# Reading a Charged, Greasy Groove: Designing a Binder for a YCII-Related Domain

Some protein surfaces are mostly oily, and others are mostly charged. This one is both at once. Acidic and basic side chains alternate along a target helix, greasy residues sit between and beside them, and a tyrosine stands in a nearby loop. A binder has to bury nonpolar surface here without leaving a charge unpaired or facing its own kind.

The target is a YCII-related domain-containing protein from Helotiales, an order of fungi. The binder is a small helical protein of 88 residues. The structures and outcomes below are all computed, not measured: each effect comes from comparing how a model scores the predicted interfaces.

Target sequence: MAEQDASPLRKFESSKMQLEWIVLVEDFPGKELERLDVRHKHVEHVEPRLDPETGVYKMGGIFLHEAPKEGEAMKIRDVASVIKANSAEEALEEVKLDPYYTHGIWDPSTIKIFPFICAVRNPGGYHVRKP

Starting binder sequence: MSAEERRRRYMRTLFSRVKEALLEIVLRGGGIDELSEEEREFFELFRRGAKEDEILRKMLEELEEMEAFINTDATPEERLQFVAYFLF

Predicted complex (target, then binder):
């Protein structure tokens, strides 16, 4: 069987390139109230990871089942993030350090991790503007 | 279930109701006067009950940050980012 080894346009040298990883994760059902108790630990965990020079979190937010509709509650799945890491395994280890994971909020069977090469990035987000 | 566990569950329910109400006001660009009488009472009950518990005090700080944000002149995009941060 022929492998995809004939792609000469890419000679990836991971020691010279920093990769990013798109991470998607959803909650176990029925954990909404417990999540509220844990959120402060999640914030304490994530905030130092947001440092522009040293932090591994390059993007974070919530992703949804559908676009928000005026006058209706948002239909939230949970977290989507972009994490700087040298491998998918390393990105997964970062997910496992999160208090939402360690306190049984995030369902491990829902975790999806995709390699990502950022072409465009604009600064923003509430954490930049916090007083 | 112990008395402490029952109290914690009660306080989490109060918190959940107030947080939901405040974030809905943020999302639609409303004012703090849009809290119902019941929601105002829940907020006051949570504030009183949070004084002696470090976790509950941190949760109270979230509600107070939402209350303060409601008083700002934020754009629709800024309001969405704020809401997303507190759901993150």
């Amino acid at each position: 069987m022929a492998e995809q080894d004939a792609s000469p346009l890419r000679k990836f040298e991971s020691s010279k390139m920093q990769l990013e990883w798109i991470v998607l994760v959803e909650d176990f059902p029925g954990k909404e109230l417990e999540r509220l108790d844990v959120r402060h630990k999640h914030v304490e965990h994530v905030e130092p990871r947001l440092d522009p020079e040293t932090g591994v979190y390059k993007m974070g937010g919530i992703f949804l089942h559908e676009a928000p509709k005026e006058g209706e509650a948002m239909k939230i799945r949970d977290v989507a993030s972009v994490i700087k890491a040298n491998s998918a395994e390393e990105a997964l280890e970062e997910v496992k350090l999160d208090p939402y994971y360690t306190h049984g909020i995030w369902d491990p069977s829902t975790i999806k991790i995709f390699p990502f090469i950022c072409a465009v990035r604009n600064p923003g987000g509430y954490h930049v503007r916090k007083p | 279930m112990s008395a402490e566990e029952r109290r914690r569950r009660y306080m989490r329910t109060l918190f959940s109701r107030v947080k939901e109400a405040l974030l809905e006001i943020v999302l639609r660009g409303g004012g703090i006067d849009e809290l119902s009488e019941e929601e105002r009472e829940f907020f006051e009950l949570f504030r009183r009950g949070a004084k002696e518990d470090e976790i509950l005090r941190k949760m109270l700080e979230e509600l107070e940050e939402m209350e303060a944000f409601i008083n700002t002149d934020a754009t629709p995009e800024e309001r969405l980012q704020f809401v997303a941060y507190f759901l993150f």

On the target, the helix supplies Leu33, Arg35, Leu36, Asp37, Arg39, His40, Val43, Glu44 and Glu47. Ile62 and Val79 lie on strands, while Met74, Ile76, Gly125 and Tyr126 lie in loops. The binder faces them with helix 1, helix 3, helix 4 and its C-terminal tail. The starting design is the first parent sequence.

## Phe15Tyr + Glu78Leu

Q: Phe15 is on binder helix 1 and Glu78 on helix 4. What happens when the first gains a hydroxyl and the second swaps its charge for a greasy side chain?

A: The candidate is predicted to bind more weakly, so the parent sequence stays. Both positions keep their neighbors: Tyr15 still rests on the target's Leu36, and Leu78 still lies against the target's Arg129, as Glu78 did. Losing a negative charge beside that arginine may cost some attraction, but the contacts don't show how much each mutation matters.

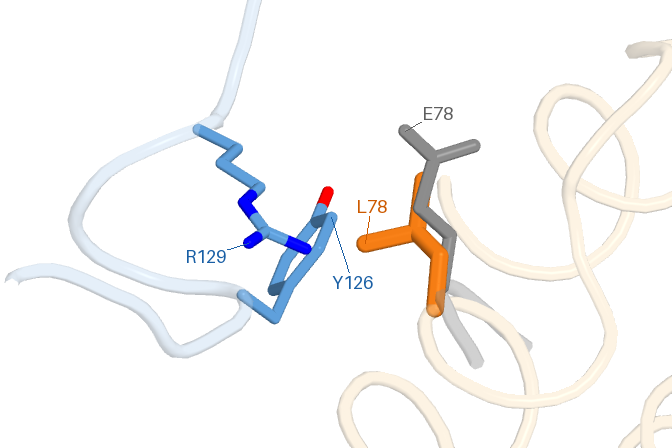
Glu78Leu near target residues Tyr126 and Arg129, with the old side chain in gray, the new one in orange and the target's residues in blue. Only one of the repeated predictions is pictured each time, with dashes for its possible hydrogen bonds; some don't hold up in repeat predictions, and the text doesn't count them.

## Phe15Asn + Phe69Tyr

Q: Phe15 now becomes a small polar residue, and Phe69, on binder helix 3, gains a hydroxyl. How does the interface respond?

A: Predicted affinity falls sharply, and the parent sequence is kept. The whole binder shifts in the model. Asn15 loses the target's Leu36 and only grazes Asp37, while Tyr69 leaves the target's Tyr126 for Arg129. The binder's Ile55 also loses target His40, and its Glu65 loses a hydrogen bond to target Tyr126. A polar asparagine is probably a poor partner for Leu36, though the shift blurs the share of each mutation.

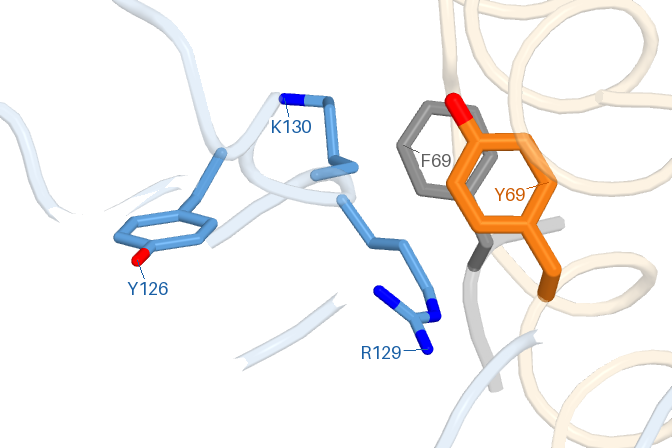
Phe69Tyr with target residues Tyr126, Arg129 and Lys130.

## Tyr85Gln + Phe88Asn

Q: Tyr85 is near the end of helix 4, and Phe88 is the binder's last residue. Can polar amides replace both aromatic rings?

A: Computed binding goes down by a large margin, and the parent sequence stands. The model no longer places this candidate reliably on the target. In the parent, Tyr85 touches the target's Tyr126 and hydrogen-bonds to Glu47 and Lys130, while Phe88 lies against His42, Gly60, Gly61 and Val79. Losing two aromatic surfaces at once likely removes much of what holds this end in place.

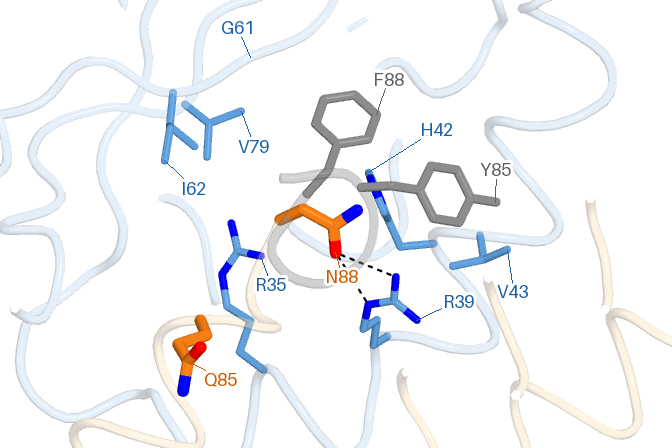
Tyr85Gln and Phe88Asn among target residues Arg35, Arg39, His42, Val43, Gly61, Ile62 and Val79.

## Glu65Asp + Phe69Met + Leu87Arg

Q: Two mutations fall on helix 3: a shorter acid at 65 and a flexible, nonaromatic side chain at 69. The third puts a positive charge at 87, near the end of helix 4. What is the combined effect?

A: This candidate is predicted to bind more weakly, and the parent sequence remains. Asp65 loses the hydrogen bond that Glu65 made to target Tyr126, and Met69 no longer reaches that tyrosine. Arg87 keeps its backbone hydrogen bond to target Arg35 and its contact with Ile76, but gives up Ile62. A charged side chain probably suits that greasy spot badly, yet any of the three changes could contribute.

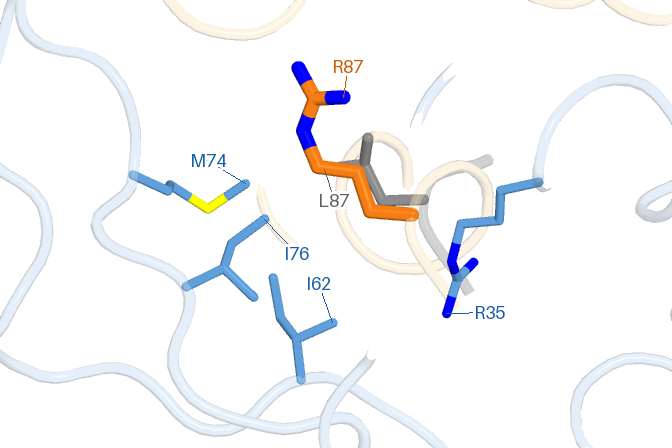
Leu87Arg beside target residues Arg35, Ile62, Met74 and Ile76.

## Arg12Gln + Glu62Ala + Gln81Leu + Tyr85Met

Q: Here charges disappear from helix 1 (Arg12) and helix 3 (Glu62), while helix 4 becomes greasier at 81 and loses its ring at 85. Does the interface hold?

A: Predicted affinity drops steeply, and the parent sequence is unchanged. The model gives no dependable placement for the candidate. The parent's Arg12 forms a salt bridge with target Asp37, and its Glu62 forms one with target Arg39. Neither replacement carries a charge, so both attractions are gone, which plausibly contributes to the collapse.

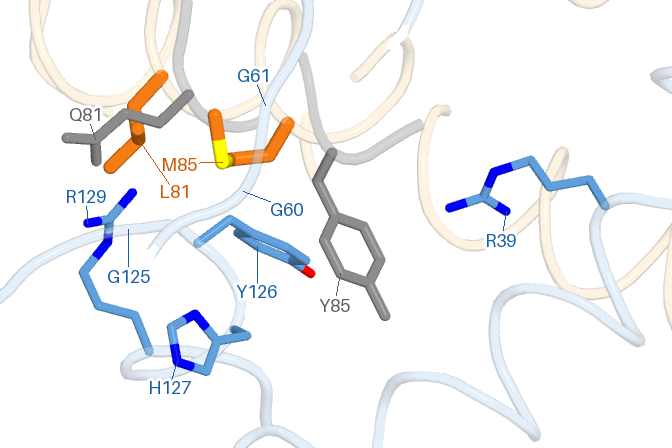
Gln81Leu and Tyr85Met, laid onto the earlier design's pose, near target residues Arg39, Gly60, Gly61, Gly125, Tyr126, His127 and Arg129.

## Lys58His + Tyr85Trp + Phe86Met + Leu87Gln

Q: Three neighboring residues at the end of helix 4 change together, along with Lys58 on helix 3. What do a larger ring at 85 and a polar side chain at 87 do?

A: The candidate is predicted to bind more tightly and becomes the new parent sequence. Trp85 keeps its place against target Tyr126 and adds Val43, although the hydrogen bonds to Glu47 and Lys130 are lost. His58 stays on target His40 but gives up a salt bridge with Glu44. Met86 and Gln87 preserve the contacts of the residues they replace. Tryptophan's broad aromatic surface may suit Val43 and Tyr126, but the four mutations are not separated.

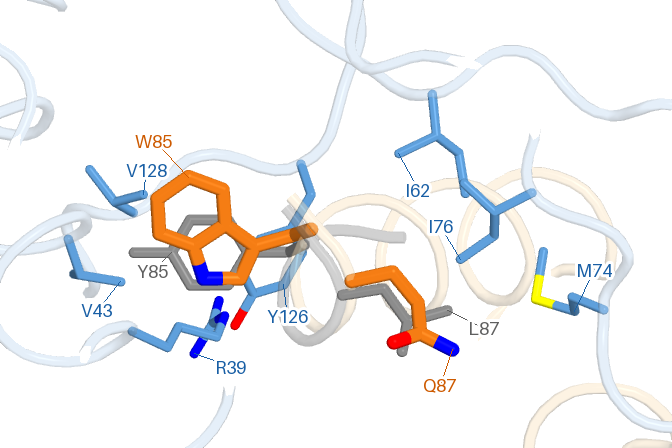
Tyr85Trp and Leu87Gln with target residues Arg39, Val43, Ile62, Met74, Ile76, Tyr126 and Val128.

## Arg12Glu + Phe15Tyr + Glu24Thr

Q: All three mutations are on helix 1. What follows from reversing the charge at 12, adding a hydroxyl at 15 and shortening the side chain at 24?

A: Computed binding goes down, so the parent sequence is retained. Glu12 now sits near target Asp37, where Arg12 had formed a salt bridge. Two negative charges repel, which is a likely part of the loss. Tyr15 still touches target Leu36, while Thr24 loses the slight contact that Glu24 had with the loop at Gly71, Glu72 and Ala73.

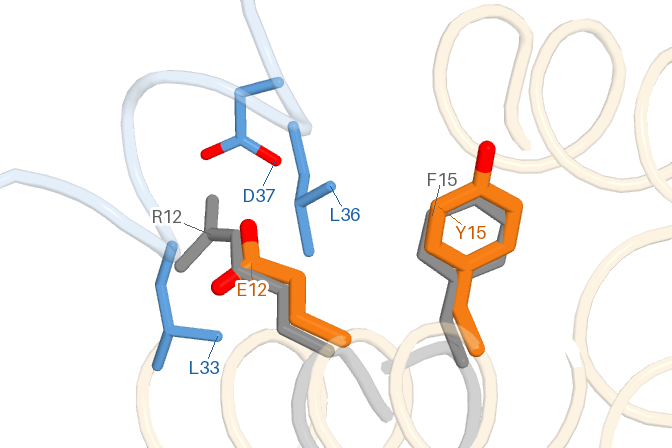
Arg12Glu and Phe15Tyr facing target residues Leu33, Leu36 and Asp37.

## Met59Lys + Gln81Asn

Q: Met59, on helix 3, becomes positively charged, and Gln81, on helix 4, becomes one carbon shorter. How does the candidate compare?

A: Predicted affinity rises, and both mutations enter the parent sequence. Met59 had rested on the target's Leu36 and Asp37; Lys59 gives up the leucine but gains a salt bridge with the aspartate. Asn81 keeps the contacts with target Gly125 and Tyr126. The new charge pairing is a reasonable explanation for the gain, though the asparagine may also help.

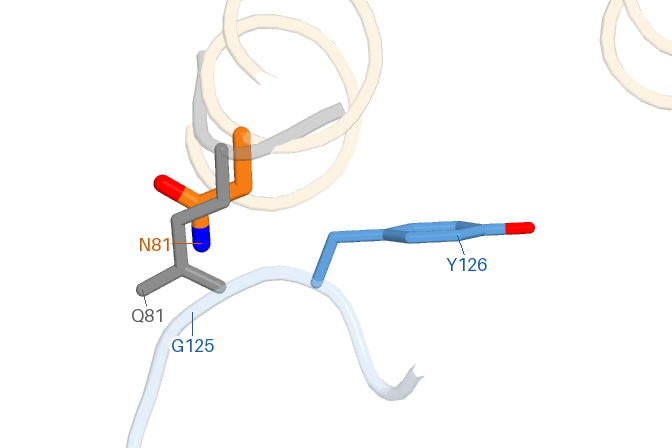
Gln81Asn beside target residues Gly125 and Tyr126.

## Arg6Glu + Arg8Lys

Q: Both residues are near the start of helix 1. One mutation reverses a charge, and the other preserves it. Does the prediction change?

A: Computed binding is essentially unchanged, and the parent sequence carries on without these mutations. Neither position has a lasting contact with the target before or after. That distance probably explains why even a reversed charge has so little effect.

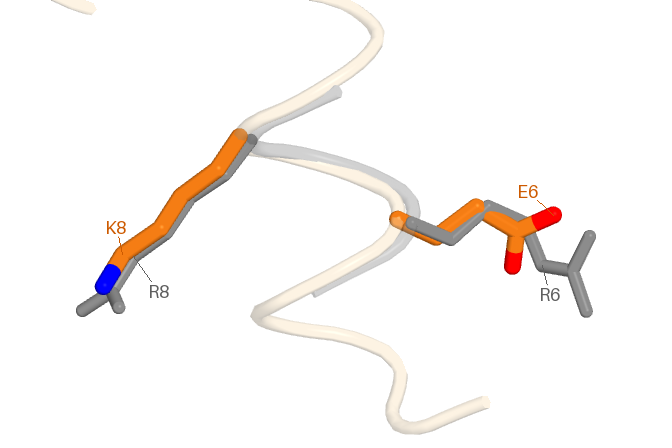
Arg6Glu and Arg8Lys, with no target residue close enough to be drawn.

## Leu56Asn + His58Gln + Lys59Leu + Asn81Arg

Q: Three mutations cluster on helix 3, and a fourth puts a long, charged side chain at 81 on helix 4. What is the result?

A: This candidate is predicted to bind more weakly, leaving the parent sequence in place. Leu59 cannot form the salt bridge with target Asp37 and only skims Leu36. Arg81 loses target Gly125 and keeps just a light touch on Tyr126. Gln58 still contacts target His40, and position 56 meets nothing on the target. The binder's Arg8 does pair with Asp37 in this model, but that evidently doesn't make up for the rest. Losing the charge at 59 is one likely cause.

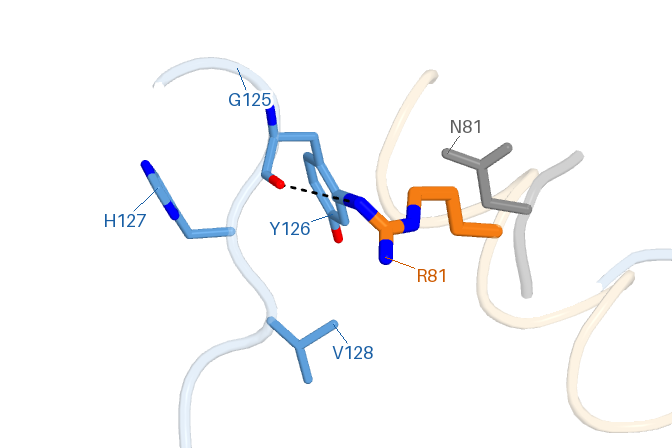
Asn81Arg with target residues Gly125, Tyr126, His127 and Val128.

## Arg9Gln + Glu24Gln + Asn71Lys

Q: Arg9 and Glu24 on helix 1 both become neutral glutamine, while Asn71 at the far end of helix 3 gains a positive charge. Where does this lead?

A: The candidate is predicted to bind more tightly and is the new parent sequence. Positions 9 and 71 have no steady partner on the target in either version. Glu24 had only brushed the target's loop, whereas Gln24 settles against Gly71 and hydrogen-bonds to the backbone of Glu72. Removing a negative charge beside that glutamate probably helps, though the contacts don't rule out effects from the other two.

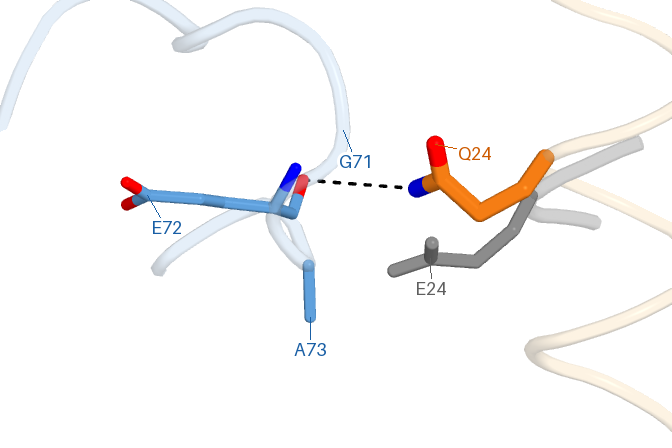
Glu24Gln at target residues Gly71, Glu72 and Ala73.

## Glu20Val + Gln87Asn + Phe88Leu

Q: Helix 1 loses a charge at 20, position 87 gets a shorter amide, and the final phenylalanine becomes leucine. Is a greasy side chain without a ring enough at 88?

A: Predicted affinity falls heavily, and the parent sequence is kept. The model loses its reliable placement on the target. In the parent, Phe88 touches His42, Val46, Gly60, Gly61 and Val79, while Gln87 lies on Ile62 and Ile76. Leucine is greasy too, but smaller and not aromatic, so it may fill the site less well. The other two mutations could share the blame.

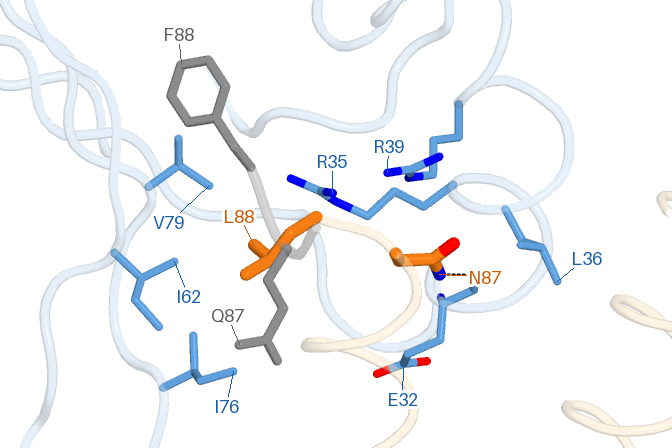
Gln87Asn and Phe88Leu near target residues Glu32, Arg35, Leu36, Arg39, Ile62, Ile76 and Val79.

## Arg12Lys + His58Arg + Leu80Arg + Phe88Gln

Q: Position 12 keeps its positive charge, positions 58 and 80 gain one, and the last residue becomes polar. How do these balance?

A: Computed binding goes down by a wide margin, and the parent sequence stays. Lys12 holds the salt bridge with target Asp37 but loses Leu33, and Arg58 even gains a salt bridge with target Glu44. Gln88, however, keeps only Val79 of the parent's side-chain surroundings, although its backbone hydrogen bonds persist. A polar side chain probably cannot replace the ring among those residues.

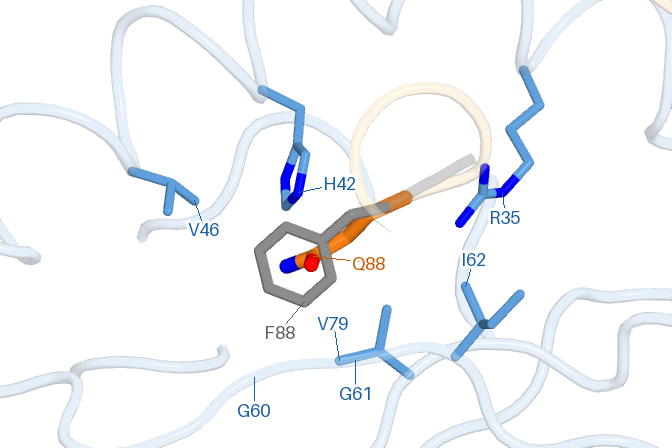
Phe88Gln among target residues Arg35, His42, Val46, Gly60, Gly61, Ile62 and Val79.

## Leu27Met + Trp85Gln + Phe88Tyr

Q: Leu27, on helix 1, changes to another greasy residue, Trp85 becomes a polar amide, and Phe88 keeps its ring but gains a hydroxyl. What does the model predict?

A: The candidate is predicted to bind far more weakly, and the parent sequence is unchanged. Again, there is no dependable placement on the target. Trp85 had covered target Val43, Leu50 and Tyr126, and glutamine offers no comparable aromatic surface, a probable source of loss. Whether Tyr88 would be tolerated alone is unresolved.

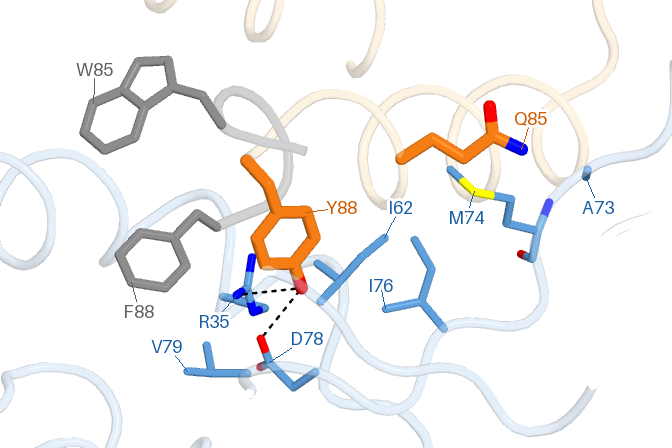
Trp85Gln and Phe88Tyr near target residues Arg35, Ile62, Ala73, Met74, Ile76, Asp78 and Val79.

## Phe82Leu + Phe88Thr

Q: Two phenylalanines shrink, one in the middle of helix 4 and one at the chain's end. What remains of the interface?

A: Predicted affinity falls by a large amount, so the parent sequence holds. Leu82 still rests on target Tyr126. Thr88 keeps backbone hydrogen bonds to target Arg39 and Tyr100 and adds one to Arg35, yet loses every packing contact that Phe88 had. Threonine is likely too small to fill that space, and the backbone bonds do not compensate.

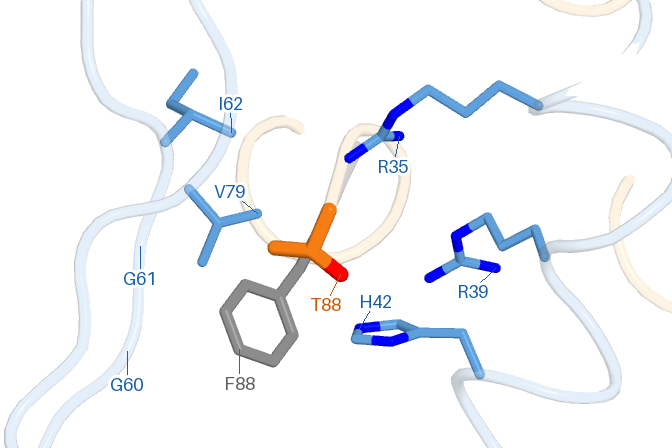
Phe88Thr with target residues Arg35, Arg39, His42, Gly60, Gly61, Ile62 and Val79.

## Phe15His + Ala50Ser + Gln87Asn

Q: Position 15 becomes a more polar ring, Ala50 on helix 2 gains a hydroxyl, and Gln87 is shortened. Do these modest-looking changes matter?

A: Computed binding drops strongly, and the parent sequence remains. His15 loses target Leu36. Asn87 keeps its backbone hydrogen bond to Arg35 and its contact with Ile76, but trades Ile62 for Met74. Position 50 has no target partner in either version. Histidine's polarity probably fits Leu36 poorly, though the shorter side chain at 87 may matter as well.

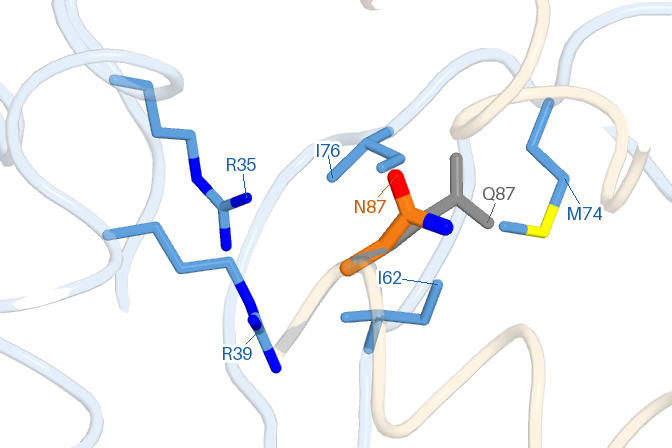
Gln87Asn beside target residues Arg35, Arg39, Ile62, Met74 and Ile76.

## The best design

The best design is the parent sequence that took in Arg9Gln + Glu24Gln + Asn71Lys, on top of the two earlier sets of accepted mutations. It is predicted to bind far more tightly than the starting design.

Final binder sequence: MSAEERRRQYMRTLFSRVKEALLQIVLRGGGIDELSEEEREFFELFRRGAKEDEILRHKLEELEEMEAFIKTDATPEERLNFVAWMQF

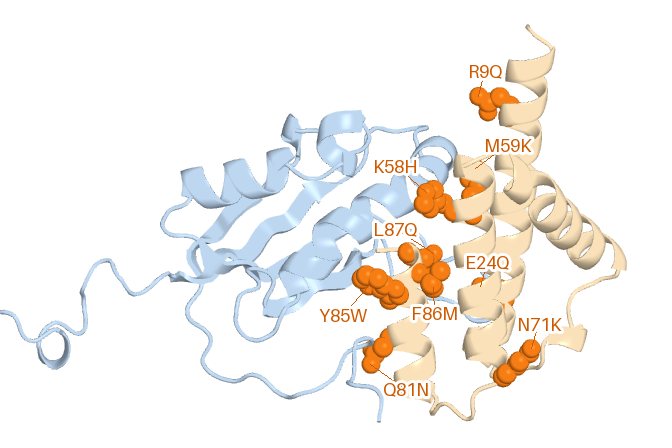
The whole final complex, with the target in pale blue, the binder in pale orange and the side chains that differ from the start as orange spheres.

## What this target wants from a binder

The predictions favor a phenylalanine at the binder's last position, 88, set among the target's His42, Val46, Gly60, Gly61 and Val79. Asparagine, leucine, glutamine, tyrosine and threonine all appear in much weaker candidates, though always beside other mutations. At 85, they favor a broad aromatic side chain against Val43 and Tyr126: tryptophan came in with a gain, while glutamine and methionine accompanied large losses.

Phenylalanine also looks best at 15, over the target's Leu36. Tyrosine keeps that contact, yet both candidates carrying it are weaker. At 87, leucine and glutamine both work in good parents, whereas arginine and asparagine appear only in weaker candidates.

Charges need matching partners. Favor a positive side chain at 12 and 59 for the target's Asp37, and a negative one at 62 for Arg39. At 24, near the target's Glu72, neutral glutamine looks better than glutamate, and threonine seems too short to reach. At 81, a small amide suits Gly125 and Tyr126, while leucine and arginine came with losses.

So avoid shrinking or polarizing the aromatic end, placing a negative charge near Asp37, or expecting backbone hydrogen bonds to rescue lost packing. Because most mutations were tried in groups, these remain predicted preferences, not settled rules.